Reading a Helical Binder Against a SocA-like Panacea Domain, Edit by Edit

The target is the Antitoxin SocA-like Panacea domain-containing protein from Candidatus Roizmanbacteria; the sequence shown may be one domain of it. The binder is a 63-residue minibinder. Every structure here is modelled, and every effect on binding is a computer's prediction, not a measurement.

Target sequence: MTQRQTQYLIFFLYLKRLQKNSEIPSPLKLEFYIAILIALKYKNKFFIRPNYKVDHVGKPYSHAPGNYGDIDVYSDMIYWLVEVTLIRNKAQQLNNETSSVIRHLNSDEEFKDHSNKYLSLIAPIIHVDTKDYFDISLIKSKVQGKKIYIKPYNIENFLSITLARNNLLDMENYSKRIFKEFSLN
Starting binder: MKSRKEKRKEEYIHWQRQKLFIRLMKKELKRDPSLSPKEKKEIFKAIEFYDDFVDKRLKKLKR

A model of the two together, with the target as the first chain:
Amino acid sequence: MTQRQTQYLIFFLYLKRLQKNSEIPSPLKLEFYIAILIALKYKNKFFIRPNYKVDHVGKPYSHAPGNYGDIDVYSDMIYWLVEVTLIRNKAQQLNNETSSVIRHLNSDEEFKDHSNKYLSLIAPIIHVDTKDYFDISLIKSKVQGKKIYIKPYNIENFLSITLARNNLLDMENYSKRIFKEFSLN
Amino acid sequence: MKSRKEKRKEEYIHWQRQKLFIRLMKKELKRDPSLSPKEKKEIFKAIEFYDDFVDKRLKKLKR
Repeated sequence: MTQRQTQYLIFFLYLKRLQKNSEIPSPLKLEFYIAILIALKYKNKFFIRPNYKVDHVGKPYSHAPGNYGDIDVYSDMIYWLVEVTLIRNKAQQLNNETSSVIRHLNSDEEFKDHSNKYLSLIAPIIHVDTKDYFDISLIKSKVQGKKIYIKPYNIENFLSITLARNNLLDMENYSKRIFKEFSLN
Repeated sequence: MKSRKEKRKEEYIHWQRQKLFIRLMKKELKRDPSLSPKEKKEIFKAIEFYDDFVDKRLKKLKR
């Protein structure tokens, strides 16, 4: 526990200080370290597959292949999509990190038969329009009878939850509060 | 249409490239002047853990 807590705190401090004077783009460094944090916590329960592309000499280039999310975390029945962005701009965040992410979660052929699906969006800040989009998507999924749990996180909140709590349960609890707010079970 | 063999080869290449990227990230970490030796040591341990995870994946795929 203390060693793991120390590693998470150091990752938090490092992630806040990601420097622009690097050959490796900051969004890809964030994805790399988020994938490591998840692997440190869950490698015995889940397979973790980051999908950013790397060329044949080891240099990353930024996009996931079509039909892939940023980080796939999965077991036989559970699919957890982790989307990571450094977008701070309100309109860009709403336009680029909402409908496409939800479409992927719902339509992925590899994971279509996984009965329990989770989504974490991780960004430096979560704007209210982005949160509202995901909350409405969550409600729509619930009405359709789907077991889908969605929570947007700022980076600090995601790291804090990963240190101290069960990530899947945290997304479930958030989603249930939204369901109750809309008078759903 | 991708066969099971093609998917396996693509997955092997994916994880081989992840190994190369891990090497690059270790190099960048060692050079980072903003981190204390203690911070570098702990982050390096975490990267080594992930590196081992990738090695195990590659071993399964190579057969």

The target's site combines helices, a short strand and loops. Its helices offer nonpolar and aromatic side chains, among them Ile10, Phe11, Tyr14, Phe32, Tyr33, Ile36 and Leu40. Strand residues Phe47 to Pro50 lie alongside, and loops add Ile24, Tyr52, Val54, Gly58 and Pro60. Positive charge comes from Lys29, Lys43 and Arg49. The binder answers with two helices joined by a loop. Each mutant below is compared with the working design, the best so far.

1. I would appreciate it if you could let me know whether the Q18E and D32K edits, in the binder's helix 1 and its loop, tend to improve or spoil binding to the target.
Prediction: they tend to spoil it, and the working design stays as it was. Binder Gln18 hydrogen-bonds to target Tyr52 and packs against it; Glu18 keeps both and adds a backbone hydrogen bond. Lys32 sits loosely near target Arg17, where like charges may repel. The pose also shifts, costing binder Trp15 its packing on Arg49 and Pro50.

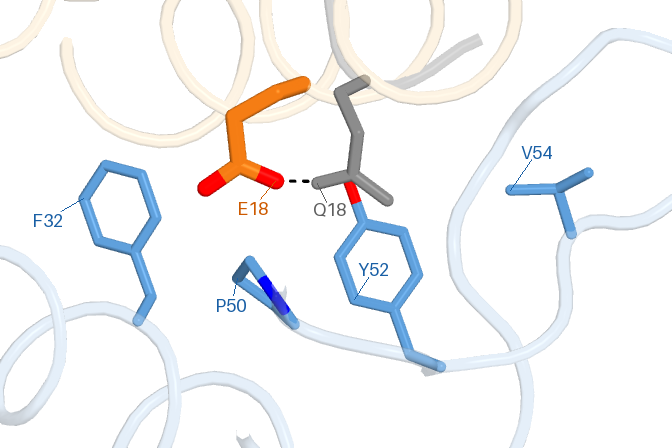
Q18E beside target Phe32, Pro50, Tyr52 and Val54; old side chain gray, new one orange, target residues blue. Throughout, dashed lines are the polar contacts of just the one model drawn; the description keeps to bonds found in a majority of the models.

2. Is it true that Q18H in helix 1 and Y50F in helix 2 would leave binding to the target unaffected?
Prediction: no, binding would rise, and both edits carry forward. His18 still packs on target Tyr52 but gives up the hydrogen bond. Tyr50 touches target Phe32 and Ile36; Phe50 touches Ile36, Ala39 and Pro50. Losing a polar hydroxyl probably suits this nonpolar patch. Binder Glu11 also gains a salt bridge with target Arg49. The two edits' shares can't be separated.

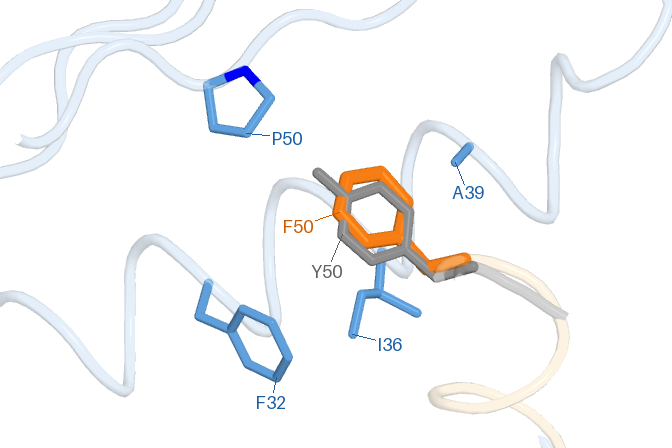
Y50F with target Phe32, Ile36, Ala39 and Pro50.

3. Would the mutant with F21Q in helix 1 and E42A in helix 2 hurt the binder's grip on the target?
Prediction: yes, it would weaken binding greatly, so neither edit is kept. Phe21 packs on target Ile24, Leu28, Phe32, Tyr52, Val54 and Pro60. Gln21 loses Ile24 and Leu28, though it gains a hydrogen bond to Tyr52. Ala42 still packs on target Ile10, as Glu42 does. A polar side chain is probably a poor replacement in the greasy pocket around position 21.

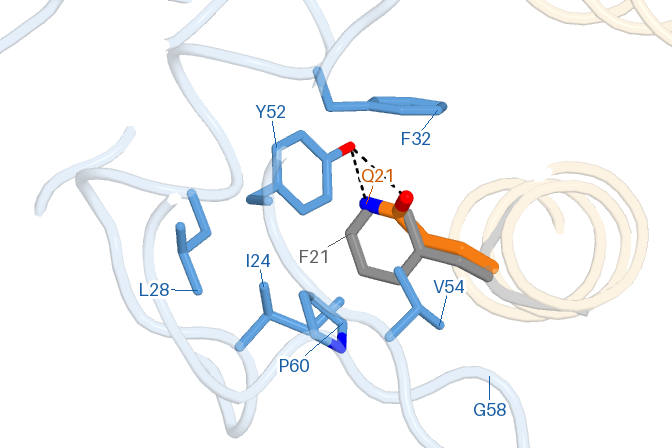
F21Q with target Ile24, Leu28, Phe32, Tyr52, Val54, Gly58 and Pro60.

4. Claim: the mutant with F21Q and M25E, both in helix 1, and the working design bind the target about equally. True or false?
Prediction: false; the mutant binds far worse and is dropped. Gln21 keeps only target Phe32 and Pro60. Met25 packs on target Ile24, Lys29, Phe32 and Tyr33; Glu25 keeps Lys29 and Tyr33 and adds a salt bridge with Lys29. That new charge pair apparently doesn't repay the nonpolar contact lost across the two positions.

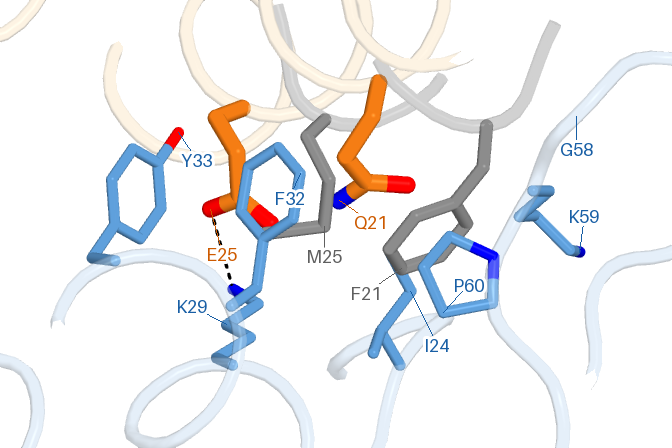
F21Q and M25E with target Ile24, Lys29, Phe32, Tyr33, Gly58, Lys59 and Pro60.

5. I would appreciate it if you could let me know whether L20V in helix 1 with F49A in helix 2 tends to improve or spoil binding to the target.
Prediction: it tends to spoil it badly, and the working design stands. Val20 keeps Leu20's packing on target Val57 and Gly58. Phe49 covers target Ala39, Leu40 and Lys43, while Ala49 has only a faint touch on Leu40. The small alanine probably leaves a gap there, though the pair was tested together.

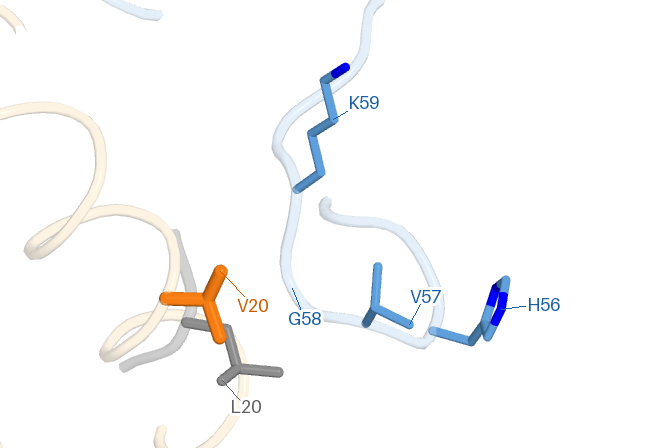
L20V with target His56, Val57, Gly58 and Lys59.

6. Is it true that A46W and F49M, both in helix 2, would leave binding to the target unaffected?
Prediction: no, binding would drop, and neither edit is adopted. Trp46 holds target Phe11 and adds Ile10 and Leu40, while Met49 keeps all of Phe49's partners. Contacts at the edited positions therefore don't explain the result. Elsewhere, the salt bridge from binder Glu11 to target Arg49 disappears, as does Phe21's packing on Leu28.

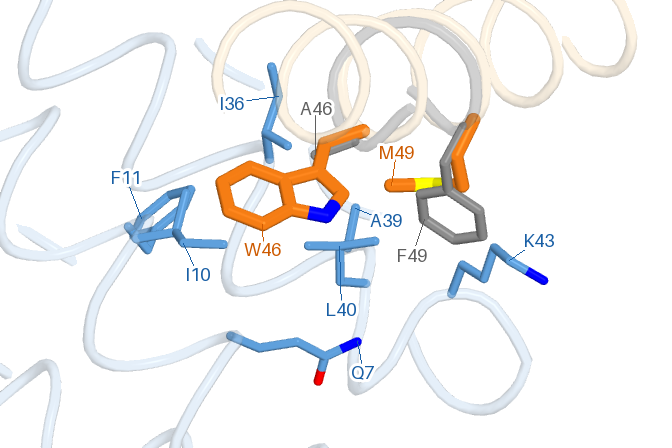
A46W and F49M with target Gln7, Ile10, Phe11, Ile36, Ala39, Leu40 and Lys43.

7. Would the mutant with F21Q in helix 1 and F53N in helix 2 hurt the binder's grip on the target?
Prediction: yes, it would weaken binding, and the working design is unchanged. Gln21 again loses target Ile24 and Leu28 while hydrogen-bonding to Tyr52. Phe53 packs on target Ile48, but Asn53 holds nothing steadily. Both edits swap an aromatic ring for a polar amide, a likely mismatch with nonpolar neighbors.

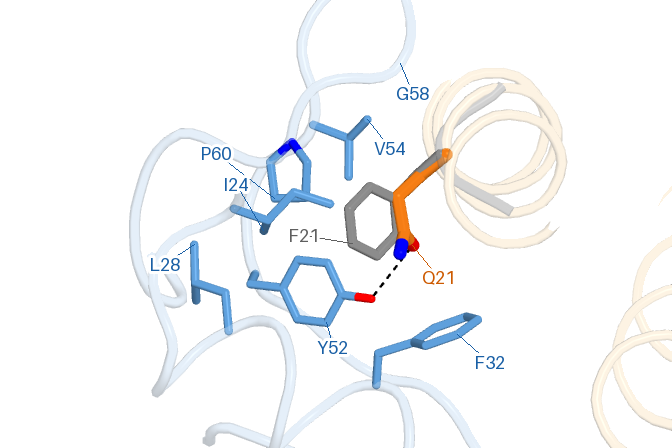
F21Q with target Ile24, Leu28, Phe32, Tyr52, Val54, Gly58 and Pro60.

8. Claim: the mutant with K45M and I47P, both in helix 2, and the working design bind the target about equally. True or false?
Prediction: false; the mutant binds far worse and goes no further. Lys45 only grazes target Gln3 and Gln7, whereas Ile47 packs on Phe32, Tyr33 and Ile36. With the edits in place, neither position is placed reliably in the model. Proline commonly disrupts helices, which may be the trouble here.

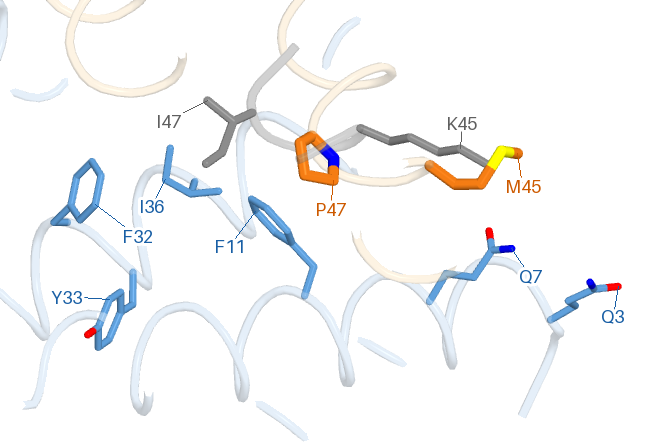
I47P and K45M with target Gln3, Gln7, Phe11, Phe32, Tyr33 and Ile36.

9. I would appreciate it if you could let me know whether I43V with F49A, both in helix 2, tends to improve or spoil binding to the target.
Prediction: it tends to spoil it, so the working design remains. Ile43 packs on target Ile10, Phe11, Tyr14 and Tyr33; the shorter Val43 reaches only Ile10 and Tyr33. Ala49 once more loses nearly all of Phe49's contact. Both edits shrink a nonpolar side chain, which probably leaves the surface less well covered.

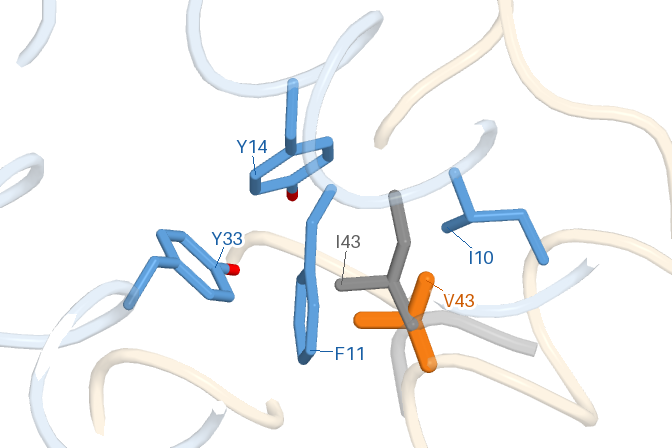
I43V with target Ile10, Phe11, Tyr14 and Tyr33.

10. Is it true that H18K and F21Y, both in helix 1, would leave binding to the target unaffected?
Prediction: no, binding would drop, and both edits are set aside. Lys18 packs on target Pro50 and Tyr52 and hydrogen-bonds to their backbones. Tyr21 gains a hydrogen bond to the backbone of Leu28 but loses its packing on Ile24 and Leu28. The added polar contacts seemingly don't make up for what is lost, including Glu11's salt bridge with target Arg49.

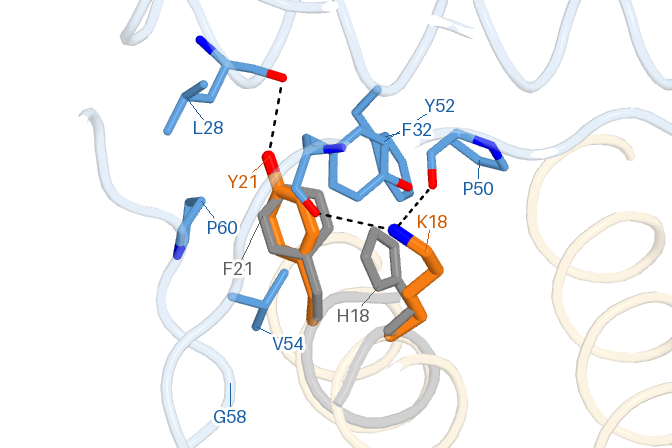
F21Y and H18K with target Leu28, Phe32, Pro50, Tyr52, Val54, Gly58 and Pro60.

11. Would the mutant with E11R in helix 1 and R57K in helix 2 hurt the binder's grip on the target?
Prediction: yes, it would weaken binding greatly, and the working design holds its place. Glu11 forms a salt bridge with target Arg49; Arg11 instead puts like charge beside it, so repulsion is a reasonable suspect. Lys57 packs on target Phe47, which Arg57 only brushes.

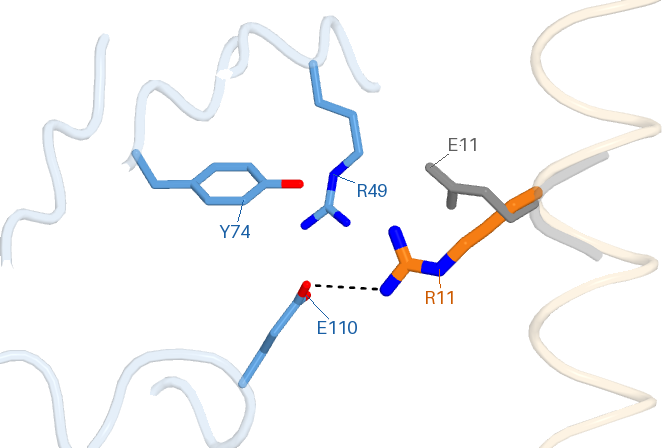
E11R with target Arg49, Tyr74 and Glu110.

12. Claim: the mutant with R17H in helix 1 and E39A in helix 2 binds the target about as well as the working design. True or false?
Prediction: false; the mutant binds worse and is not kept. His17 preserves the binder arginine's contacts with target Val54, Asp55 and His56, including a hydrogen bond to Val54's backbone. Glu39 has a salt bridge with the target's own Arg17, and Ala39 has no steady contact. Losing that charge pair may contribute.

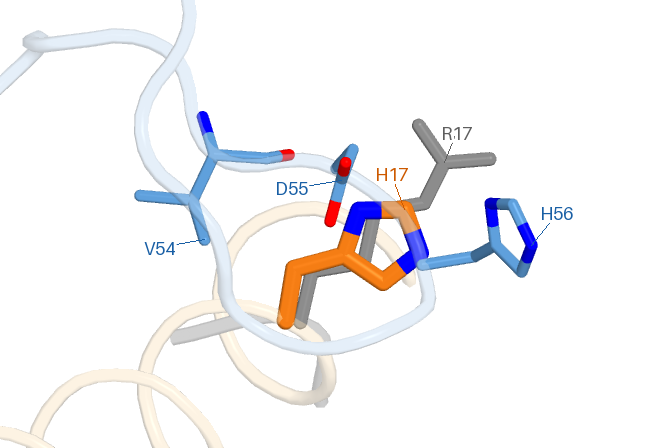
R17H with target Val54, Asp55 and His56.

13. I would appreciate it if you could let me know whether R17F with I22T, both in helix 1, tends to improve or spoil binding to the target.
Prediction: it tends to improve it, and both edits join the working design. Phe17 packs on target Val54 and Gly58, giving up Arg17's hydrogen bond and its contacts with Asp55 and His56. Thr22 still packs on target Phe32. Binder His18 now also reaches Phe32 and Pro50, though Glu11's salt bridge is lost. An aromatic ring probably suits Val54, but the pair shares the credit.

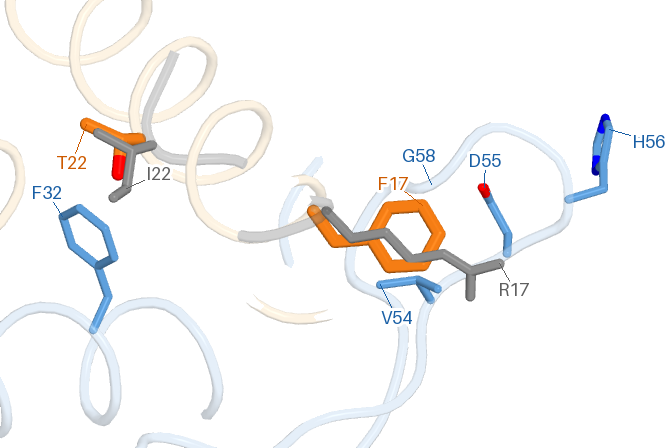
R17F and I22T with target Phe32, Val54, Asp55, His56 and Gly58.

14. Is it true that L35Y in the loop and R57K in helix 2 would leave binding to the target unaffected?
Prediction: no, binding would drop greatly, and the working design stays. Tyr35 keeps Leu35's packing on target Tyr14 and adds Arg17; Lys57 still packs on Phe47. These local contacts don't explain the fall. Farther away, Trp15 loses target Phe47, and His18 loses Pro50 and a hydrogen bond to Tyr52.

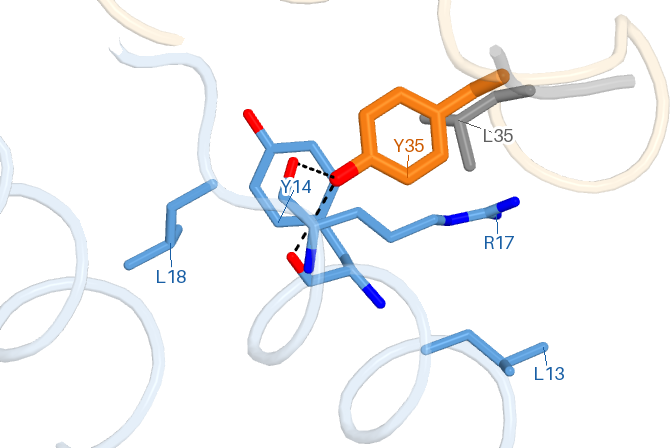
L35Y with target Leu13, Tyr14, Arg17 and Leu18.

15. Would the mutant with F17G in helix 1 and F53N in helix 2 hurt the binder's grip on the target?
Prediction: yes, it would weaken binding greatly, and neither edit is retained. Phe17 packs on target Val54 and Gly58, but Gly17 hardly meets Val54. Phe53 packs on target Phe47, while Asn53 only skims Asn44. Removing two aromatic rings probably strips away much nonpolar contact.

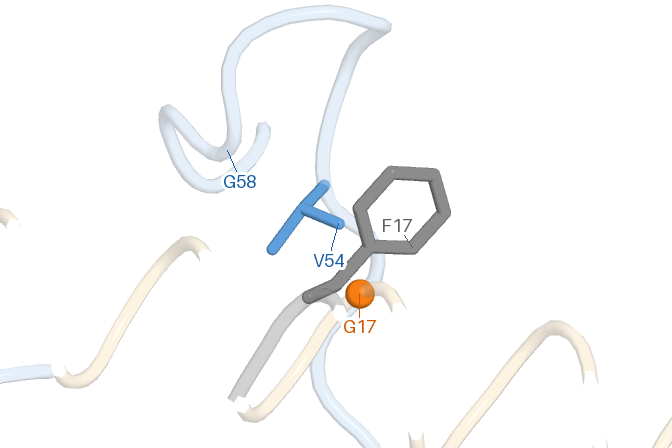
F17G with target Val54 and Gly58.

16. Claim: the mutant with F21Q in helix 1 and K60I near the end of helix 2 binds the target about as well as the working design. True or false?
Prediction: false; the mutant binds far worse and is rejected. Gln21 keeps target Leu28 and Tyr52 but loses Ile24, Phe32 and Pro60. Position 60 has no steady target contact before or after, so the loss more likely arises at position 21, where a polar chain replaces a nonpolar ring.

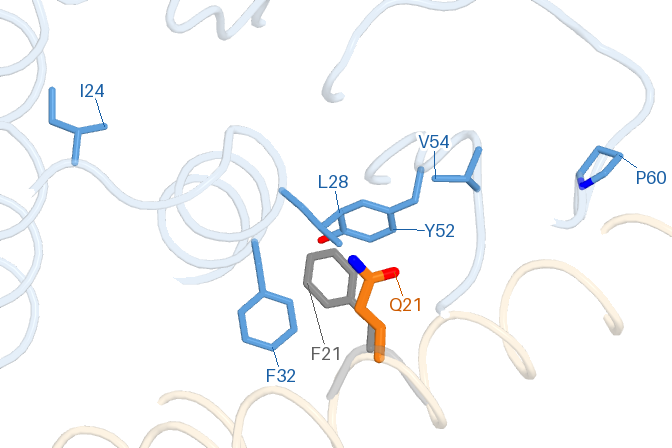
F21Q with target Ile24, Leu28, Phe32, Tyr52, Val54 and Pro60.

17. I would appreciate it if you could let me know whether L20F in helix 1 with F53Q in helix 2 tends to improve or spoil binding to the target.
Prediction: it tends to spoil it, and the working design is unchanged. Leu20 packs on target Gly58 and Lys59, but the bulkier Phe20 finds no steady partner. Gln53 trades packing on target Phe47 for light touches on Ala39 and Lys43. Extra size at one position and polarity at the other may both be unwelcome.

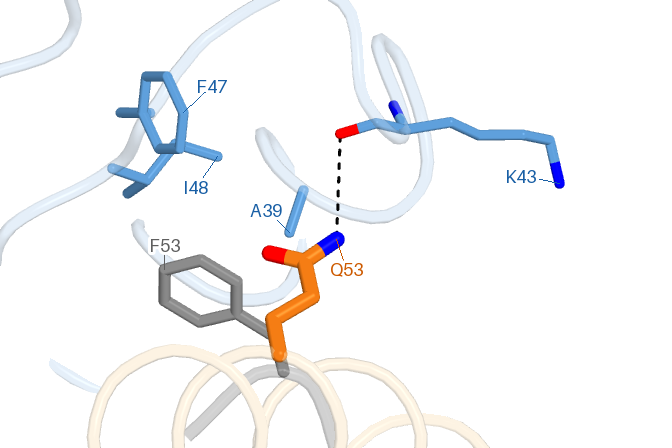
F53Q with target Ala39, Lys43, Phe47 and Ile48.

The best design overall is therefore the one reached with R17F and I22T, added to Q18H and Y50F. It is predicted to bind far better than the start.

Final binder: MKSRKEKRKEEYIHWQFHKLFTRLMKKELKRDPSLSPKEKKEIFKAIEFFDDFVDKRLKKLKR

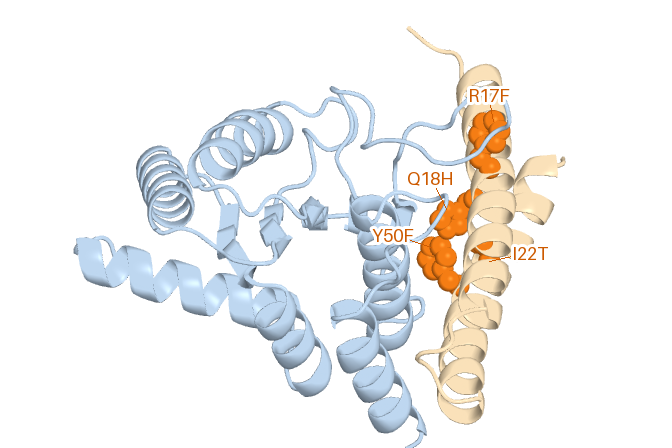
The whole final complex, target pale blue and binder pale orange, with side chains that differ from the start as orange spheres.

What does this target want from a binder? The predictions favor a nonpolar face with a few well-placed polar contacts. Position 21 most clearly wants phenylalanine, set among target Ile24, Leu28, Phe32, Tyr52 and Pro60: every mutant with glutamine or tyrosine there fares worse. Phenylalanine also looks preferable at 53, near Phe47, and at 49, over Ala39, Leu40 and Lys43, though those edits always came in pairs. Phenylalanine at 17 and 50 belongs to the gains, again with partners. Ile43, Ile47 and Met25 supply further nonpolar cover.

Histidine at 18 serves Tyr52, Pro50 and Phe32. Near target Arg49, avoid positive charge at position 11; the salt bridge from Glu11 seems helpful but not essential, since the best design lacks it. Avoid proline within helix 2, and be wary of trading buried rings for amides, even when a new hydrogen bond appears.